# Side-chain substitutions in a minibinder against tyrosine-protein kinase srk2

The binder covers a largely helical surface of the metazoan tyrosine-protein kinase srk2, where acidic side chains lie among tyrosine, leucine, serine and arginine. Nothing described here was made or assayed: all structures and outcomes are computed.

Target sequence: MFLYAVCTNEEPIYIVTELMKHGSLLEYLKGEGKYLKLPELIDMGAQVAAGMAYLERMNYIHRDLAARNILVGEDNVCKVADFGLARLIEDDEYNPHQGAKFPIKWTAPEAALYNKFTIKSDVWSFGILLVELVTHGRVPYPGMTNAEVLAQAERGYRMPKPMDTPDALYGIMLECWKKNEYDRPTFEYLQSLLEDYFVSTEPNYKKLDP

Starting binder, 76 residues: SERERRILKYLKYIKRFNKFNVADFLIKELEYHLGKHERILRFLSSQEDTELVRVVKSMARRTIAEIRRELRERRR

Predicted complex (target, then binder):
Amino acid sequence: MFLYAVCTNEEPIYIVTELMKHGSLLEYLKGEGKYLKLPELIDMGAQVAAGMAYLERMNYIHRDLAARNILVGEDNVCKVADFGLARLIEDDEYNPHQGAKFPIKWTAPEAALYNKFTIKSDVWSFGILLVELVTHGRVPYPGMTNAEVLAQAERGYRMPKPMDTPDALYGIMLECWKKNEYDRPTFEYLQSLLEDYFVSTEPNYKKLDP
Amino acid sequence: SERERRILKYLKYIKRFNKFNVADFLIKELEYHLGKHERILRFLSSQEDTELVRVVKSMARRTIAEIRRELRERRR
Repeated sequence: MFLYAVCTNEEPIYIVTELMKHGSLLEYLKGEGKYLKLPELIDMGAQVAAGMAYLERMNYIHRDLAARNILVGEDNVCKVADFGLARLIEDDEYNPHQGAKFPIKWTAPEAALYNKFTIKSDVWSFGILLVELVTHGRVPYPGMTNAEVLAQAERGYRMPKPMDTPDALYGIMLECWKKNEYDRPTFEYLQSLLEDYFVSTEPNYKKLDP
Repeated sequence: SERERRILKYLKYIKRFNKFNVADFLIKELEYHLGKHERILRFLSSQEDTELVRVVKSMARRTIAEIRRELRERRR
């Protein structure tokens, strides 16, 4: 199996398969990364947003953004995996989304209900990935079935703020889960917000509590 | 130096932002980036006028003009 991560000529370094030694972000958060603190978690979120901002600029849609599809290398380097290519090699090669069930809990309501996948539905999934980060890989919507999640999200229900999550970060999650997909932020903005999260000269500055 | 590293960080940010089409941003996102570019320009205007500083100021000014133009068009 051959995995592809996002690669740019002028953006952060891209290394496919070379040394993504920690495997998926999901496994990392549950294992070797279980003691990561908020600054590392937000930085990892910013890196994922950077990879998605590249896809956004190239007019690509991921469709399955989740911690399981992020690769982690040395020094907490995160790369968005090209899951579709791996699926083509391993599964029914030319029909990956037909042979896979939608991961309802990560999928925007309009994508799950009406097959309307856009970069804005990926933004919704990113908000869920932020929950995965701060909860160290917990399944989102604990105690709810997929059917319950879909029905409740369409009615306006959103996950409550996870434990030990700053209000500002939860606000970013809520922006990703706007009902109208066109009101959801761009990945470039999400990258900028997360990179600037602790910078004192920016309007969204947040002091790091010891 | 710390200042040179900060100026290079600003250069990277401005170059990255300029790869995107301003029409693809929400108004609040354009306002965020406008404010950030204006703060960068103010900082650079207080620095010794090296060639690096002049290049980054020029890029910031062009980007600010572009964002302001897009915001004006949306108000109409």

The binder presents its first two helices and their connecting loop to this surface. Each candidate is built on, and compared with, the baseline, meaning the best design up to that point.

## Contacts along the two helices

The first candidate combines R6T, K19L and K36Y, and predicted affinity falls sharply. In the binder's first helix, R6 grazes target T201 and K19 lies against the like-charged target R57. In the second, K36 forms a salt bridge with target D196, which tyrosine cannot reproduce. The candidate has no reliable pose, so the responsible substitution is unclear.

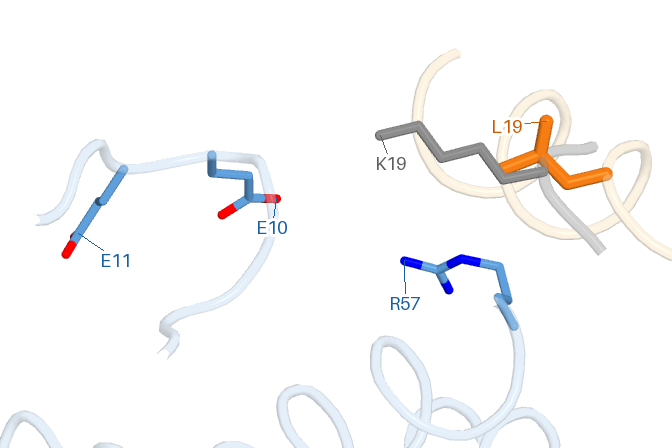
K19L near target E10, E11 and R57, with the old side chain in gray, the new one in orange and target residues in blue. Only one of the repeated predictions is pictured each time, with dashes for its possible hydrogen bonds; a bond that most other predictions lack is treated as absent in the text.

Pairing R6L with Y32H is computed to be strongly unfavorable. Binder Y32, in the second helix, rests on target Y189 and L193 and hydrogen-bonds to D196. A smaller, more polar histidine may cover that patch poorly, but the binding mode is uncertain and R6L may contribute.

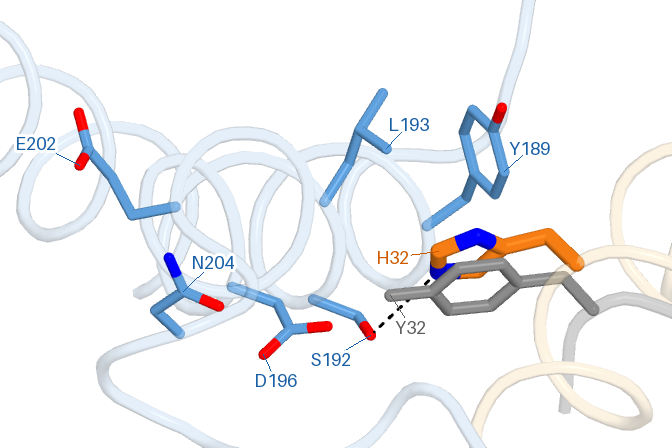
Y32H with target Y189, S192, L193 and D196.

With R16M, F25L and E29D, computed binding goes far down. Binder R16, in the first helix, forms salt bridges with target E188 and E195, and loop residue F25 touches E188. Binder E29, in the second helix, hydrogen-bonds to target T186. The candidate removes a charge, a ring and some reach at once, and no dependable pose emerges.

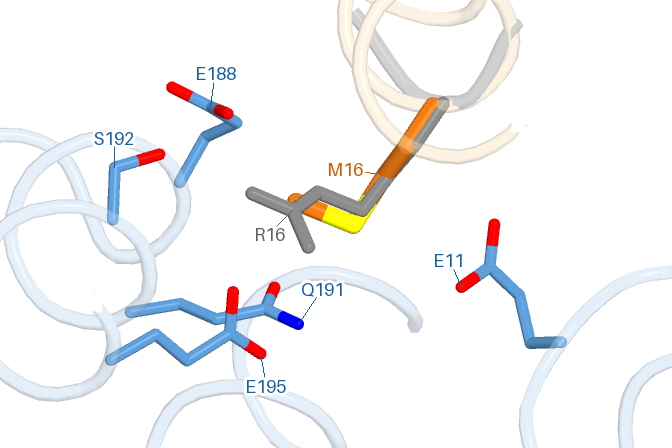
R16M laid onto the earlier design's pose, with target E188, Q191, S192 and E195.

Predicted affinity is also much lower for L26R with Y32E, again without a credible pose. Binder L26, in the loop, only brushes target Y182 through P185. Glutamate at position 32 would replace a ring with a negative charge near target D196, a plausible but unisolated cause.

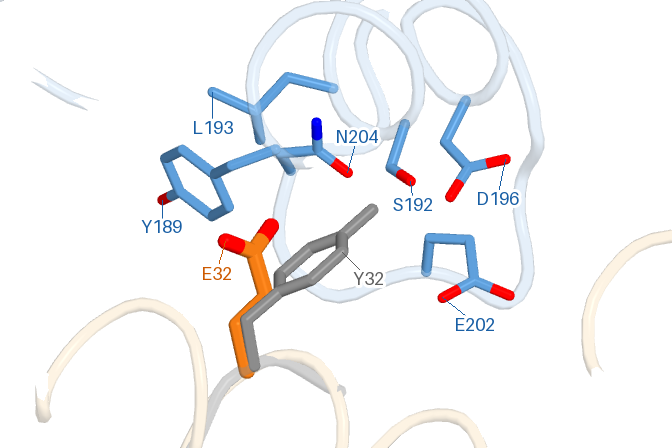
Y32E laid onto the earlier design's pose, with target Y189, L193 and D196.

The combination of Y32F and H33F is computed to be favorable. Binder F32 gives up the hydrogen bond to target D196 but lies against Y189, S192 and L193. Its neighbor F33 trades histidine's hydrogen bond to target E188 for packing on E188 and Y189. Adjacent nonpolar rings apparently suit this helix face, although their separate contributions are unknown. This candidate becomes the baseline.

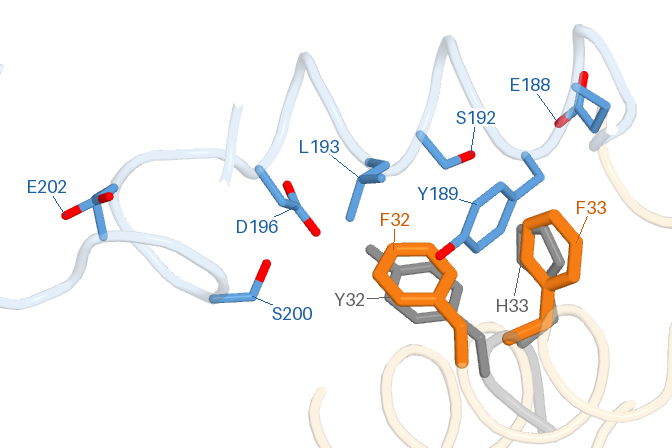
Y32F and H33F with target E188, Y189, S192, L193 and D196.

When E29D accompanies F32G, predicted affinity drops steeply and the pose cannot be placed with confidence. Aspartate may be too short to reach target T186. Glycine removes the ring covering target Y189 and L193 and could also loosen the binder's helix.

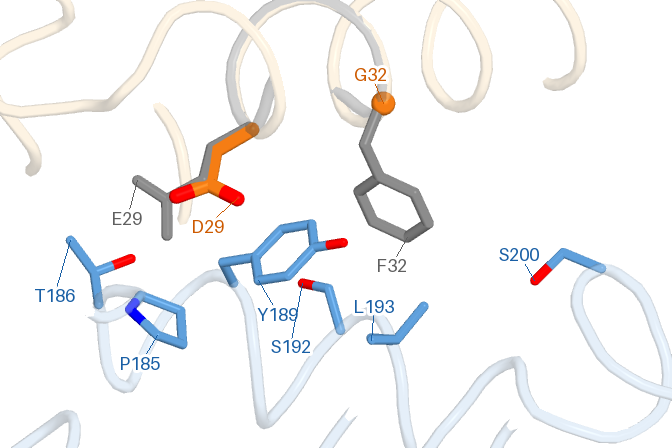
E29D and F32G laid onto the earlier design's pose, with target T186, Y189, S192 and L193.

F33Q alone is computed to be highly unfavorable. The glutamine hydrogen-bonds to target S192, and binder R39 gains a salt bridge with target D196, but the ring's packing on E188 and Y189 is gone. New polar contacts seem to be poor compensation for that buried surface.

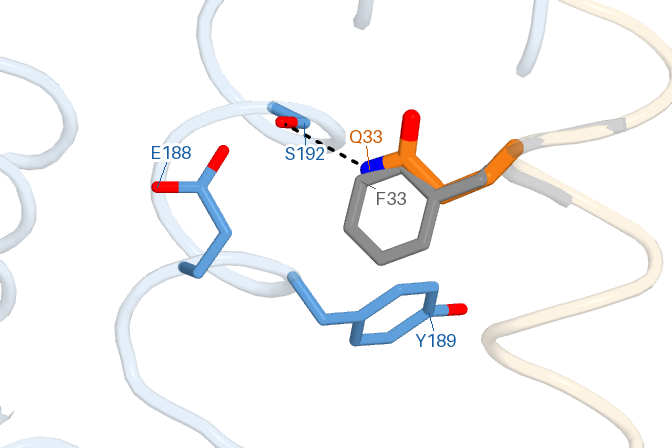
F33Q with target E188, Y189 and S192.

## The first helix and adjoining loop

Computed binding goes down with Y13F, F20V and F33H together. Binder Y13, in the first helix, loses the hydroxyl that bonds to target S192. In the loop, V20 still contacts target R57 and E188, as phenylalanine does, while the restored H33 only skims E188, Y189 and S192. Binder R16 and F25 also lose packing, so the cost cannot be assigned to one position.

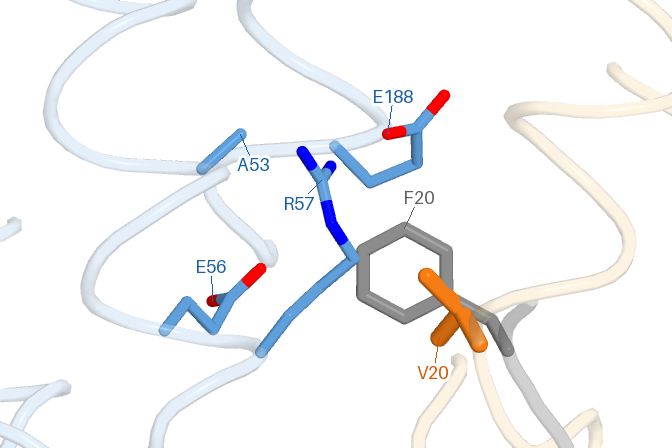
F20V with target A53, E56, R57 and E188.

For Y13N by itself, predicted affinity is lower. Asparagine can form hydrogen bonds, yet here it makes no lasting contact with the target. Tyrosine's length probably matters for delivering a hydroxyl to target S192.

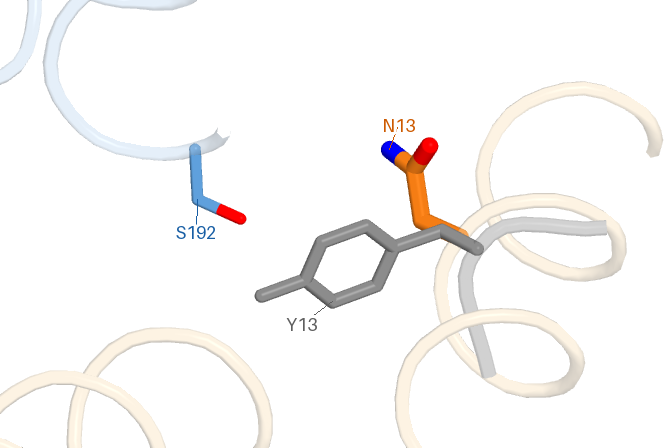
Y13N with target S192.

The charge reversal R16E is computed to be unfavorable. Arginine pairs with target E188 and E195, hydrogen-bonds to S192 and rests against Q191, whereas glutamate forms a salt bridge with target R57 instead. That bridge apparently does not repay the loss of a positive charge beside the acidic residues.

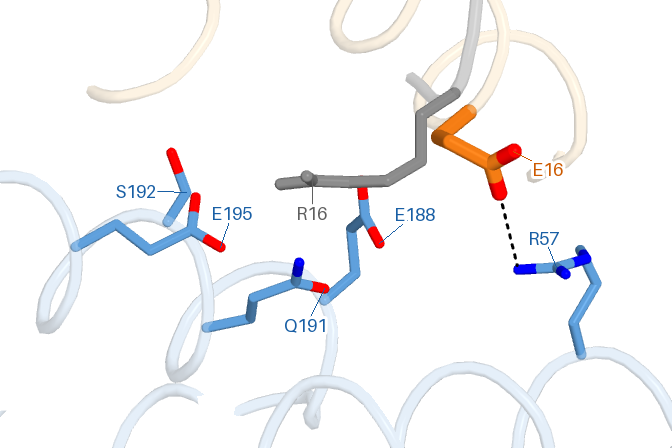
R16E with target R57, E188, Q191, S192 and E195.

Predicted affinity rises with F20Y. The binder's ring stays against target R57 and E188 and now also contacts E56, while the new side chain hydrogen-bonds to E56 and the backbone of A53. Binder R16 shifts toward target R57, giving up its contacts with Q191 and S192. The likely benefit is a hydroxyl that finds polar partners without sacrificing ring packing, and F20Y is carried forward.

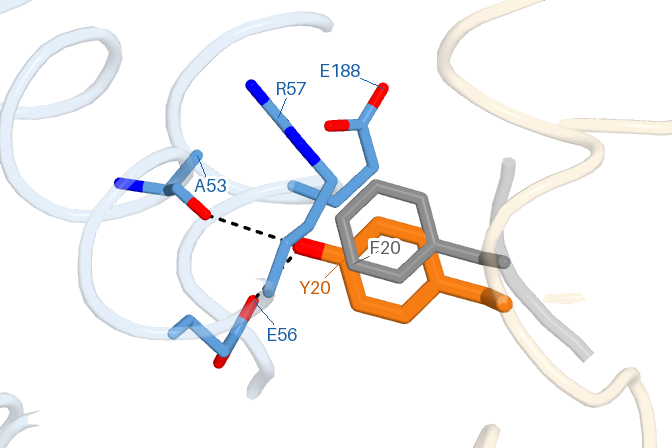
F20Y with target A53, E56, R57 and E188.

## The third helix and the region around the loop

A65R leaves predicted affinity essentially unchanged. Neither alanine nor arginine at this position in the binder's third helix has a steady contact with the target, and the substitution is not retained.

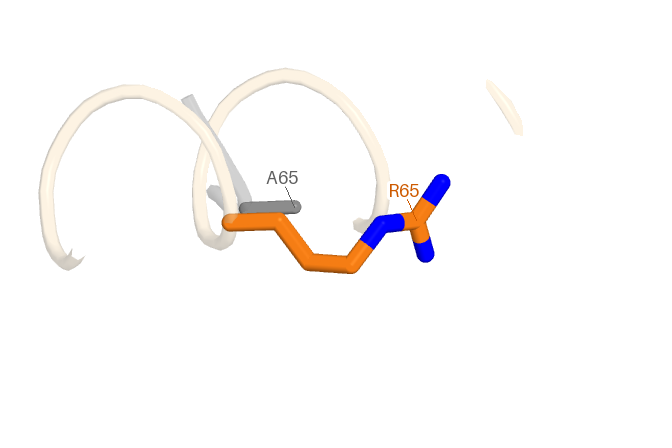
A65R, with no target residue close enough to be drawn.

Computed binding goes down sharply with E29L, which yields no trustworthy pose. Binder E29 lies against target P185, T186 and Y189 and hydrogen-bonds to both the side chain and backbone of T186. Leucine offers bulk but cannot accept those bonds. Together with the candidates containing E29D, this suggests a need for both polarity and reach.

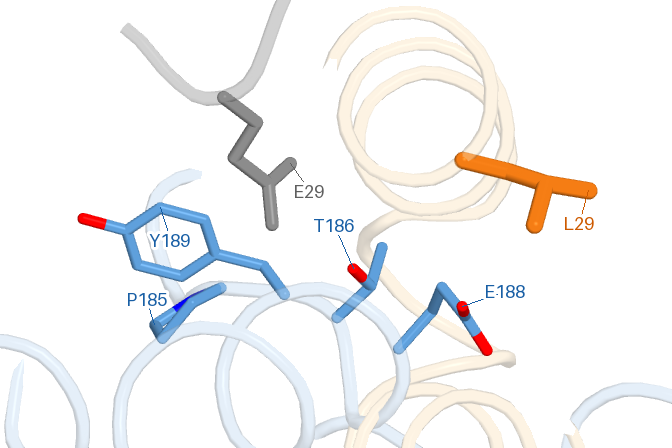
E29L laid onto the earlier design's pose, with target P185, T186, E188 and Y189.

Y20P with F33Q gives a far lower predicted affinity and an unresolved binding mode. Proline cannot supply tyrosine's hydrogen bonds to target A53 and E56, and it constrains the binder's loop. Because F33Q is already very costly alone, the effect of proline remains uncertain.

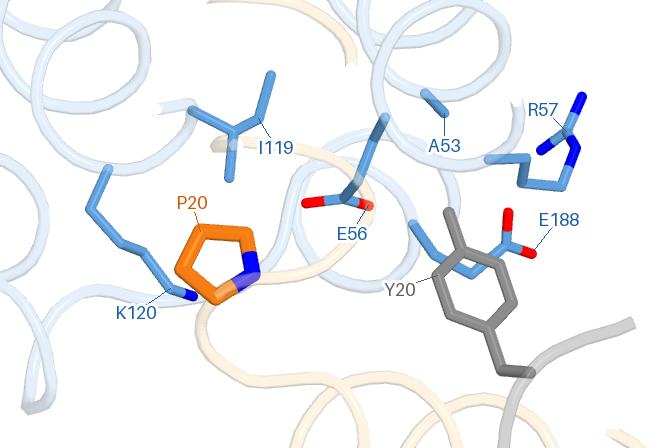
Y20P laid onto the earlier design's pose, with target A53, E56, R57 and E188.

For K19Q, N21R and V55E together, computed binding goes up. Binder Q19 keeps lysine's packing against target R57 and adds a hydrogen bond to it, replacing a positive charge with a neutral amide. Binder positions 21, in the loop, and 55, in the third helix, have no steady target contact before or after. K19Q offers the clearest explanation but is not tested alone, and all three substitutions enter the baseline.

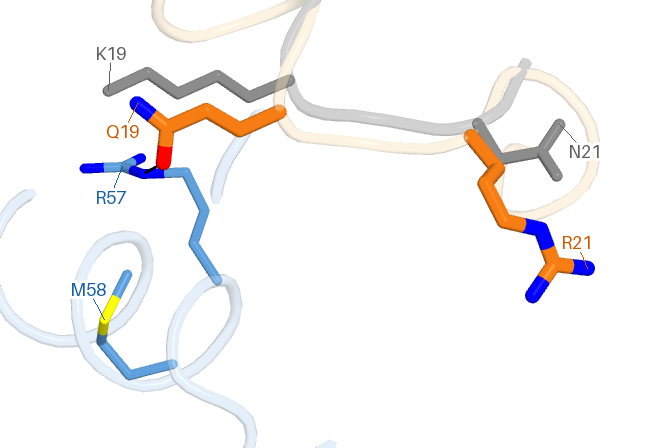
K19Q and N21R with target R57 and M58.

## Aromatic contacts and the interface rim

The set Y20W, F32V and F33L is computed to be markedly unfavorable. Binder W20 retains packing on target E56, R57 and E188, but hydrogen-bonds to E188 instead of A53 and E56. Binder V32 and L33 pack only on target Y189. Although binder K28 and K36 gain hydrogen bonds to the target backbone, the reduced coverage suggests that nonpolar character alone is insufficient at positions 32 and 33. Tryptophan may share in the cost.

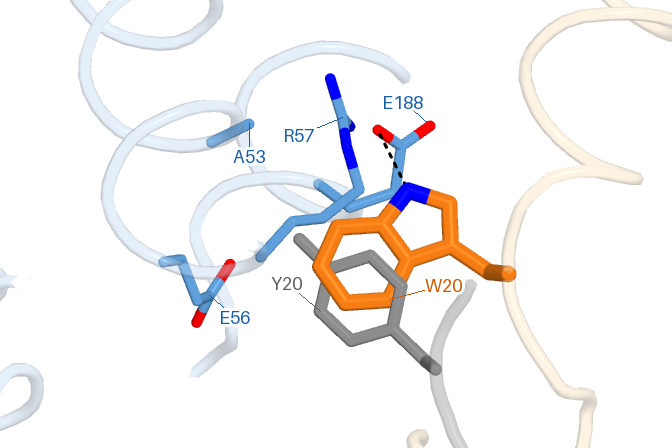
Y20W with target A53, E56, R57 and E188.

With R6F and K28T, predicted affinity is about the same. Binder F6 adds target P210 to arginine's contact with D209, while T28, in the second helix, loses lysine's glancing contacts with target E175 and Y189. These effects may be small or may cancel, and the baseline stands.

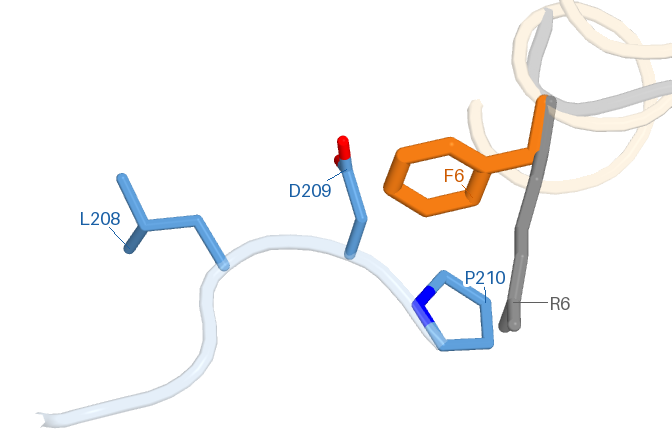
R6F with target L208, D209 and P210.

D24Y produces a large fall in predicted affinity, with no convincing pose. Binder D24 sits in the loop and makes only marginal contact with target T186, so its contacts do not explain the result. Tyrosine may crowd the interface or disturb the loop's shape.

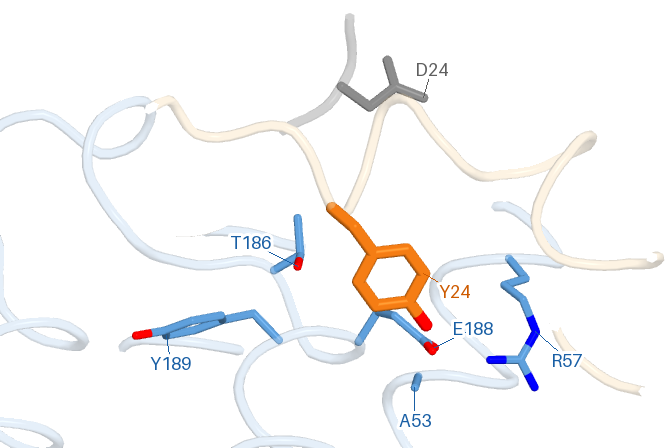
D24Y laid onto the earlier design's pose, with target R57, T186, E188 and Y189.

## What the target favors

The best design carries K19Q, F20Y, N21R, Y32F, H33F and V55E. Its predicted affinity is far higher than that of the starting binder, and its interface is modelled with confidence.

Final binder: SERERRILKYLKYIKRFNQYRVADFLIKELEFFLGKHERILRFLSSQEDTELVREVKSMARRTIAEIRRELRERRR

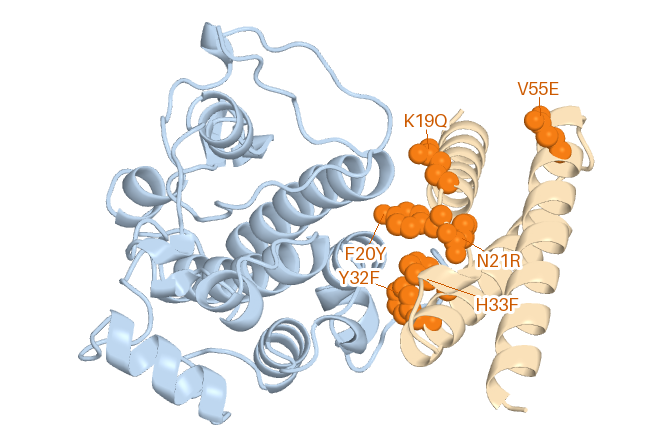
The whole final complex, with the target in pale blue, the binder in pale orange and side chains that differ from the start as orange spheres.

The predictions favor phenylalanines at binder positions 32 and 33, covering the target helix around E188, Y189, S192 and L193, beside a glutamate at position 29 that hydrogen-bonds to target T186. They favor tyrosine at binder position 20, where it combines ring packing with hydrogen bonds to target A53 and E56. In the binder's first helix, they support tyrosine at 13 to reach target S192, arginine at 16 to pair with target E188 and, less certainly, glutamine at 19 beside target R57.

The same predictions argue against shrinking the rings at binder positions 32 and 33 or making them polar, shortening residue 13, reversing the charge at 16, removing the carboxylate at 29, or placing a bulky ring at 24. Across these candidates, hydrogen bonds appear most useful when they add to existing packing and least useful when they replace it.